Substitutions in a minibinder against an Anaeromyxobacter protein

The target is a glycogen-binding domain-containing protein from Anaeromyxobacter, and the sequence used here may represent just one domain of it.

Target sequence: MNRRPRPLRGWCRAALLAAALGCSGAPRVRTAVVEARGGATVLRYDGAADAVYLRGTMTDWEPLPLRRAASGFALAVTLSPGRYEYHLEIHRAGMIEIVVPVGAERTADGFGGENAILRVP

The binder is a helical miniprotein of 85 residues.

Starting binder sequence: QEIVERAAEELYRRLSAEQREKVAELVSEDKLGKLSGAAVDRVYLMLINAGFSEEDLREAARESGINFDRRRVVEAVLRAAAEEL

Co-folded model of the target and the binder:
Amino acid sequence: MNRRPRPLRGWCRAALLAAALGCSGAPRVRTAVVEARGGATVLRYDGAADAVYLRGTMTDWEPLPLRRAASGFALAVTLSPGRYEYHLEIHRAGMIEIVVPVGAERTADGFGGENAILRVP
Amino acid sequence: QEIVERAAEELYRRLSAEQREKVAELVSEDKLGKLSGAAVDRVYLMLINAGFSEEDLREAARESGINFDRRRVVEAVLRAAAEEL
């Protein structure tokens, strides 16, 4: 007598997926993050944009484009040890916005906005 | 030249009283060249968002006899804005 009840694991997965979706239901639109990866610094921007540029002391304030990635924009840079001040410049529909990464150390830019500080050991 | 003056008027109107005083002080002390790249970029953003396209600002540089450079344009506009005082 083989009894094949509906797999309880399928219900658990469905319930967990619904709970997980509910827990992460606040997407981070227009967010920037910085992380270390194998000796490089990786910058990402997950918002909608026509173009995204890194500007800071590491670029002598010249625009360094982030590349389109699967979920936004990304750039990996190799930086020598030091202190860098920077931001991301977001171009969208003829407008420009300055954005700094979530959780970054911040400093005033002198005209009412902020920049990020990156310390590379 | 005319674009620089219009940009200066619009920028001045958008600056806070504290920021206007800062600009006047920088100009009077001949310290615009010491603006950080962060400050230059913030002011440039204010100009773009005030309706002065990058093409407008390139034309302003041409009429003023300067090579287009984000810093040079920002300095020219801020100097003109200080003259609004």

The site on the target combines strand residues, including Arg55, Glu85, His87, Glu89, Ile96 and Ile98, with loops carrying Trp61 and the stretch from Asp109 to Gly113, which includes Phe111. The binder faces it mainly with helices 2 and 3. All structures and outcomes here are model predictions, and experiments might show something different. Each candidate is made from the best design so far, called the incumbent, and compared with it.

The first candidate carries K34E, and its predicted affinity trails that of the incumbent by a wide margin. Binder position 34 lies in a loop, where neither lysine nor glutamate holds a steady contact with the target. The binder's Leu15 and Gln19 even gain packing against the target's Phe111, so the contacts do not explain the loss.

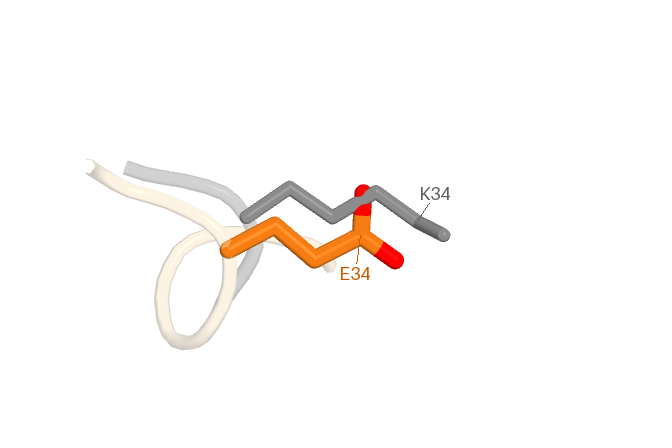
K34E, with no target residue close enough to draw; close-ups show the old side chain in gray, the new one in orange and any target residues in blue. These views use one predicted model apiece and draw its polar contacts as dashes; the text follows the consensus of the predictions, so the two can differ.

Introduced into the binder, K22T lowers the predicted affinity. Lys22, in helix 2, donates a hydrogen bond to the backbone of the target's Gly110, whereas the shorter threonine rests against Phe111. Leu15 and Gln19 again pick up Phe111, but the binder's Asp41 now lies near the target's Glu89. That pairing of negative charges may contribute, as may the lost hydrogen bond.

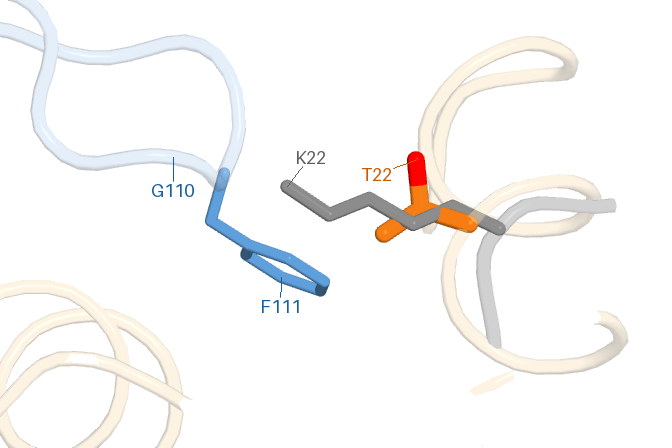
K22T beside the target's Gly110 and Phe111.

Next come Q19N, A39Y and D41E together, a large regression in modelled binding. In the incumbent, Gln19 of helix 2 hydrogen-bonds to the backbone of the target's Phe111, while in helix 3 Ala39 lies against Phe111 and Asp41 against His87. The candidate has no reliable placement on the target. Tyrosine could be too large for the alanine's space, but no single substitution can be blamed.

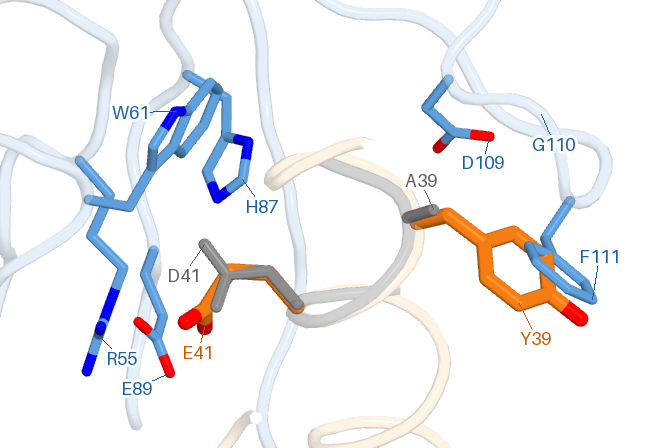
D41E and A39Y laid onto the earlier design's pose, with target residues including His87, Glu89, Asp109 and Phe111.

With R42Y, predicted engagement of the target wanes sharply. Arg42, in helix 3, lies against the target's Ile98, Asp109 and Phe111 and forms a salt bridge with Asp109. The tyrosine variant cannot be positioned with confidence. A rigid, neutral ring is probably a poor replacement for a flexible, positive side chain beside this aspartate.

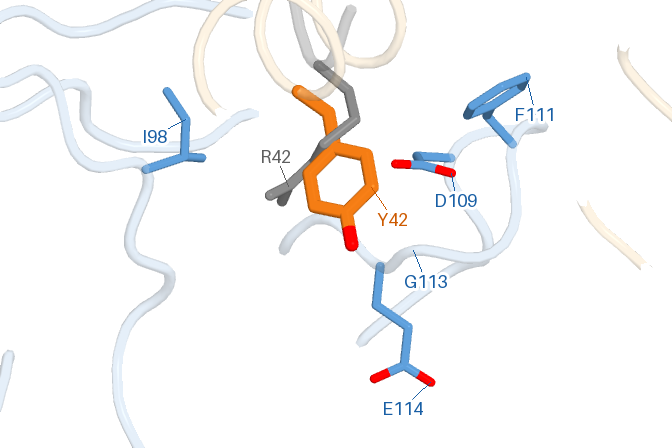
R42Y among the target's Ile98, Asp109, Phe111, Gly113 and Glu114.

V43W is a large predicted loss for binding. Val43, also in helix 3, provides a compact hydrophobic surface for the target's Phe111. Tryptophan is hydrophobic too, yet no dependable complex emerges, which suggests that its double ring needs more room than this position offers.

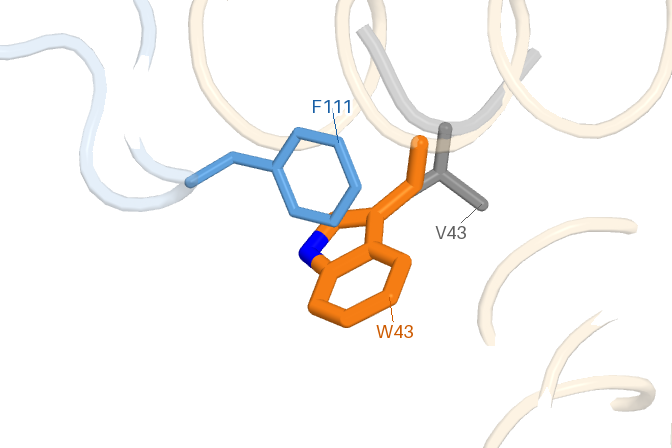
V43W next to the target's Phe111.

The predicted affinity conferred by R42K roughly equals that of the incumbent. The binder adopts a different pose, in which Lys42 only grazes the target's Phe111 and Gly112 and makes no salt bridge to Asp109. Set beside tyrosine, this hints that a long, positive side chain suits the position, although the arginine's exact contacts are evidently dispensable in another pose. The incumbent keeps Arg42.

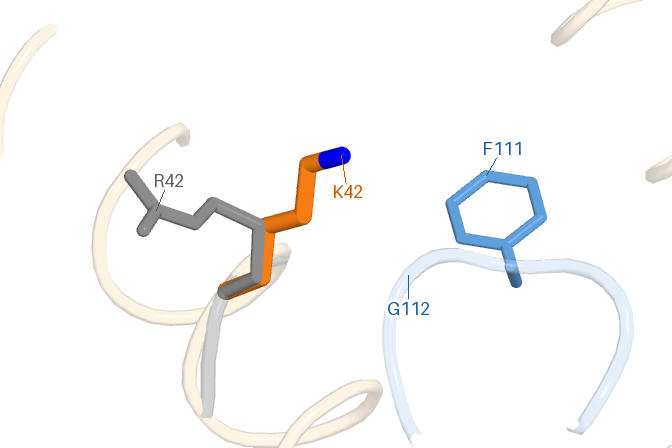
R42K near the target's Phe111 and Gly112, with the old binder laid onto the new pose.

Combining K22Y, S36Y and A38Y severely compromises the predicted affinity. The tyrosines replace the lysine that bonds to the target's Gly110, a loop serine at the edge of Asp109, and a helix 3 alanine lying against Trp61 and Asp109. The resulting pose is uncertain. Crowding where small residues used to be is plausible, though the individual effects cannot be separated.

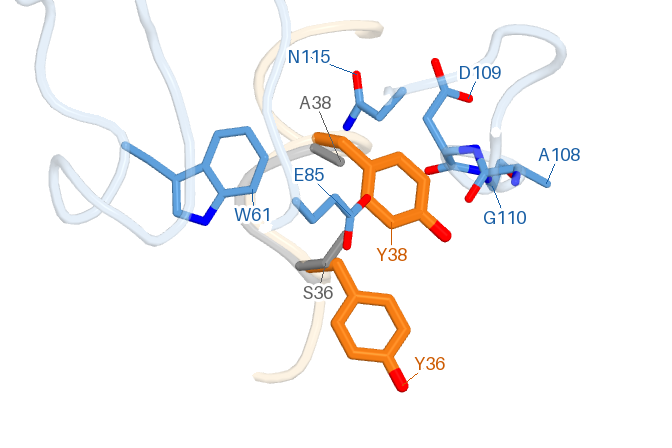
A38Y and S36Y laid onto the earlier design's pose, with target residues including Trp61, Glu85 and Asp109.

The candidate with V23K, A39N and R42V marks a steep predicted regression from the incumbent. Val23 of helix 2, Ala39 and Arg42 all touch the target's Phe111, and once they are replaced the binder finds no well-defined position. Putting charged and polar groups beside an aromatic ring could be costly, as could removing the positive charge near Asp109.

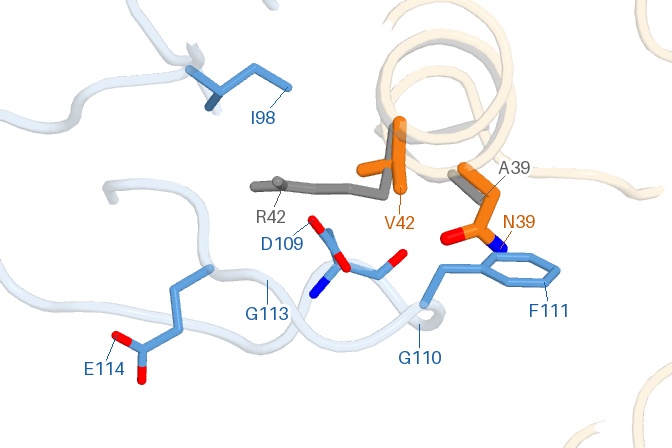
R42V and A39N laid onto the earlier design's pose, with target residues including Ile98, Asp109 and Phe111.

Modelled engagement falls far when K22R, A38N and D41E are made together. The original residues meet the target at Gly110, at Trp61 and Asp109, and at His87, respectively, but the new contacts cannot be trusted because the placement is unresolved. Although two substitutions preserve charge, all three enlarge a side chain, so the group may simply fit badly.

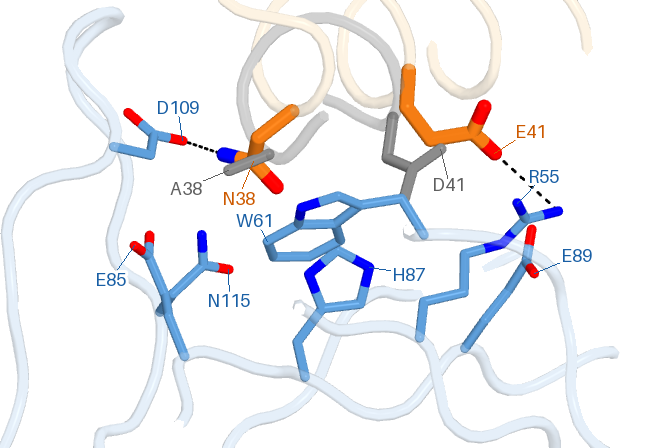
A38N and D41E with target residues including Trp61, His87, Glu89 and Asp109.

D41H on its own is a heavy loss for predicted binding. Asp41 sits against the target's His87, and the histidine variant yields no credible arrangement of the two proteins. A rigid ring may be hard to accommodate here, though there are no reliable new contacts to confirm that.

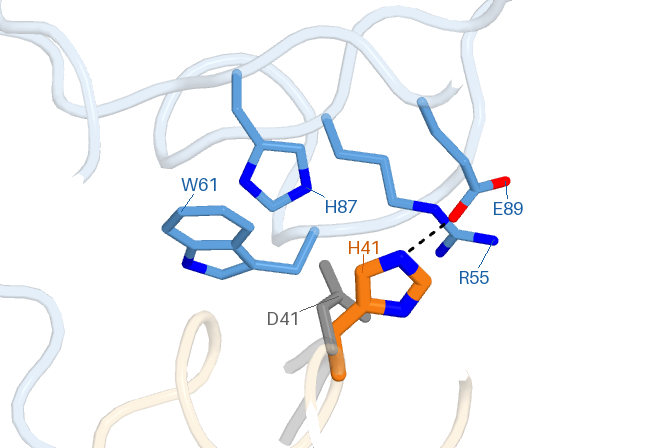
D41H facing the target's Arg55, Trp61, His87 and Glu89.

The affinity computed for L35A, G37S and R42F together falls far short of the incumbent's. Leu35, in a loop, only brushes the target's Phe111, and Gly37, in helix 3, only brushes Trp61. As with R42Y, a ring replaces the arginine and the pose becomes doubtful. The same cause may be at work, but the other two substitutions could contribute.

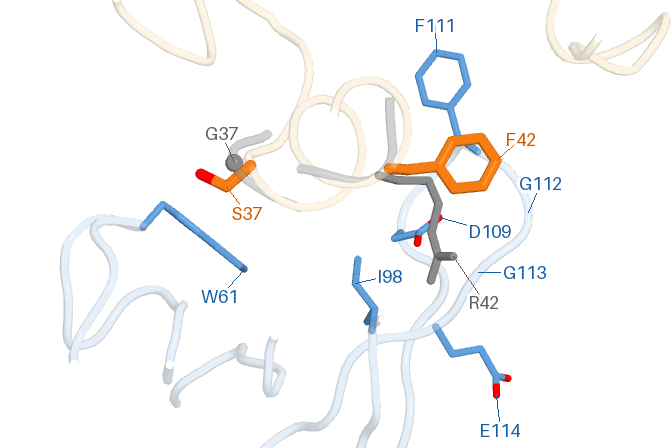
R42F and G37S laid onto the earlier design's pose, with target residues including Trp61, Ile98, Asp109 and Phe111.

Introduced together, Q19R, D41G and I48V give a much weaker predicted affinity. Arg19 lies against the target's Phe111 without the glutamine's backbone hydrogen bond. In helix 3, Gly41 gives up the contact with His87, and Val48 no longer reaches Ile96. As the pose shifts, the binder's Lys22 gains Phe111, but Arg42 leaves it and Arg70, in helix 5, loses its salt bridge to Glu89. The damage appears to be spread across the interface.

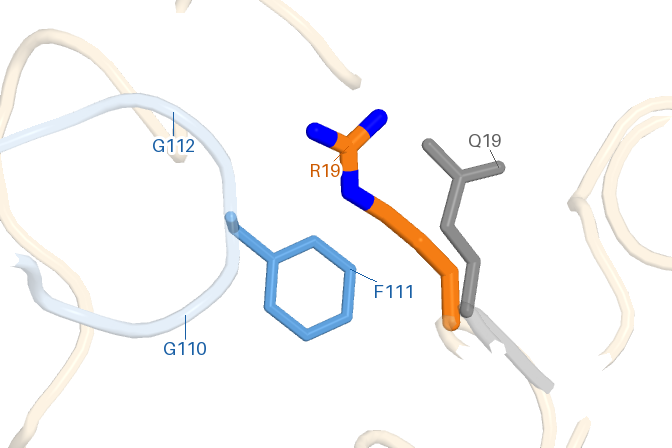
Q19R by the target's Gly110, Phe111 and Gly112, with the old binder laid onto the new pose.

The next candidate combines K22I, L35I and L45V, and is a predicted improvement on the incumbent. Ile22 trades the hydrogen bond to the target's Gly110 for packing against Phe111, and Ile35 has no lasting target contact. Val45, in helix 3, keeps the leucine's hold on Ile96 and Ile98 but not on Glu97. The binder's Leu15 and Gln19 gain Phe111 while Arg42 loses it, and Ser36 forms a hydrogen bond to the backbone of Asp109.

Isoleucine offers an aromatic ring more hydrophobic surface than threonine does, which might distinguish this result from K22T, but no substitution here is tested alone. All three are carried forward in the new incumbent.

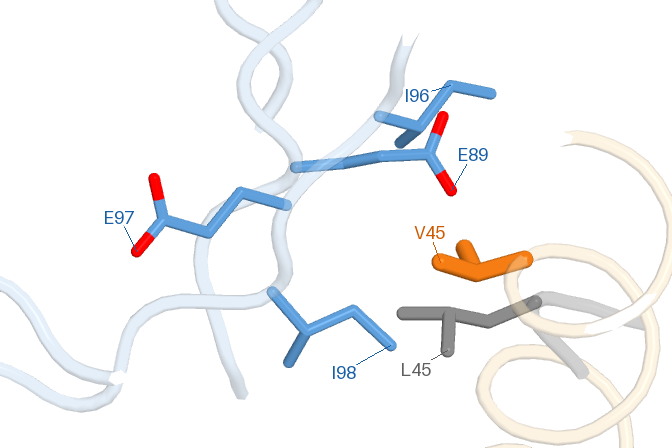
L45V against the target's Glu89, Ile96, Glu97 and Ile98.

Predicted engagement by the Q19V variant weakens. Valine still touches the target's Phe111 but has no amide with which to bond to its backbone. The binder's Leu78 gains that ring, while Leu15 and Ile22 lose it and Ser36 loses its hydrogen bond to Asp109. Glutamine seems useful because it supplies both packing and a polar anchor, perhaps steadying neighboring contacts.

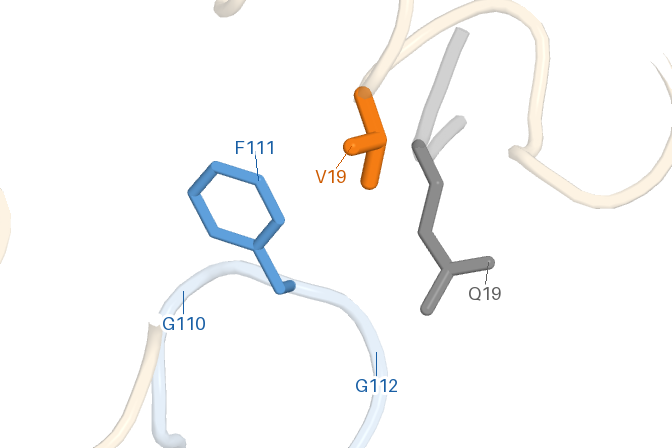
Q19V alongside the target's Gly110, Phe111 and Gly112.

S36D is a loss for modelled binding. The serine's hydrogen bond to the backbone of the target's Asp109 disappears, the aspartate lands near the target's Glu85, and the pose shifts. Repulsion from this acidic part of the site is a likely reason.

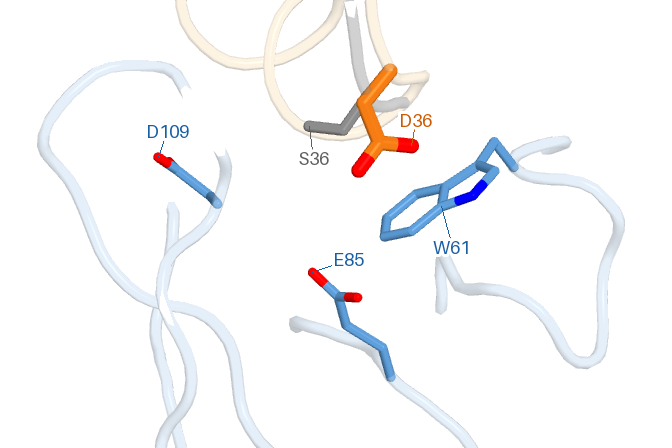
S36D near the target's Trp61, Glu85 and Asp109.

The predicted affinity conferred by D41Q exceeds that of the incumbent. In that design, Asp41 touches and hydrogen-bonds to the target's His87 but lies close to the similarly charged Glu89. Gln41 gives up the hydrogen bond, sheds the charge and rests against both His87 and Trp61. Nearby, the binder's Ala38 gains contact with Asp109, and Ala39 moves from Phe111 to Gly110, forming a backbone-to-backbone hydrogen bond with Asp109.

Relief of repulsion probably helps, but histidine also removed the negative charge and fared badly in the starting design, so glutamine's flexible shape may matter too. D41Q is carried forward, and this candidate becomes the incumbent.

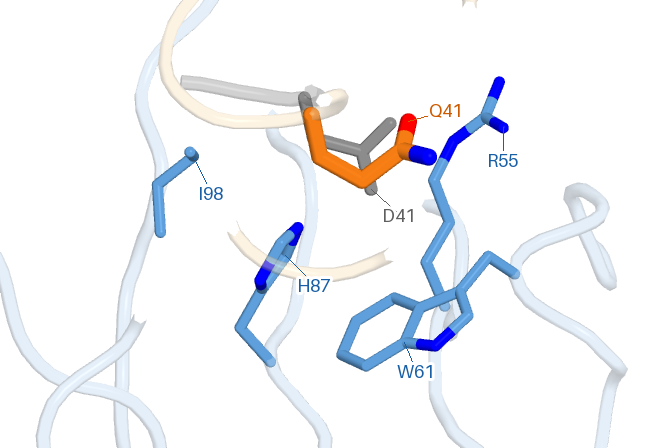
D41Q among the target's Arg55, Trp61, His87 and Ile98.

With S16N, K34E and S36P introduced, the predicted affinity is roughly conserved. Loop positions 16 and 34 have no persistent target contact before or after, and Pro36 merely skims the target's Asp109 in place of the serine's hydrogen bond. That bond therefore seems dispensable in this combination, supporting charge as the problem with S36D. The contacts do not reveal why K34E is tolerated here after costing so much alone. The incumbent stays.

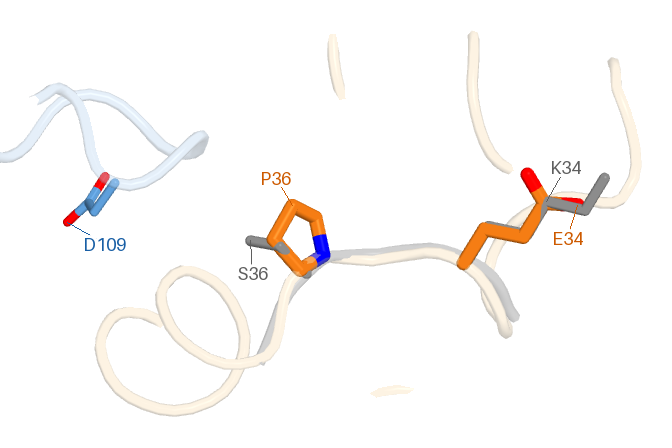
S36P and K34E, with the target's Asp109.

The best design overall carries K22I, L35I, D41Q and L45V. It is predicted to bind far better than the starting design, and its interface is modelled with confidence.

Final binder sequence: QEIVERAAEELYRRLSAEQREIVAELVSEDKLGKISGAAVQRVYVMLINAGFSEEDLREAARESGINFDRRRVVEAVLRAAAEEL

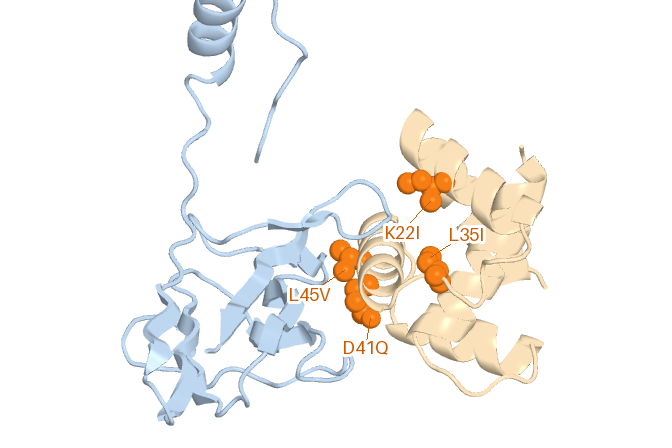
The final complex, with the target in pale blue, the binder in pale orange and the side chains that differ from the start as orange spheres.

For this target, the predictions favor a largely hydrophobic cradle around Phe111, formed by the binder's Leu15, Ile22, Val23, Val43 and Met46. Gln19 completes it with both packing and a backbone hydrogen bond. Along the target's strand, Val45 and Ile48 offer aliphatic side chains to Ile96, Val45 also meets Ile98, and Asn49 touches Met95 while bonding to the Ile96 backbone.

Near the target's Asp109, the predictions favor a long, positive residue at binder position 42, where arginine forms the salt bridge and also bonds to the backbone of Glu114. Small residues at 38 and 39 appear to allow a close approach to the loop, although larger ones were tried only in combinations. Position 41 does best with a neutral, flexible glutamine against Trp61 and His87, and the binder's Arg70 pairs with Glu89 despite lying near the positive Arg55.

The choices to avoid, by these predictions, are rings at binder positions 41, 42 and 43, valine in place of Gln19, and aspartate at 36 or 41, where it faces the target's Glu85 or Glu89.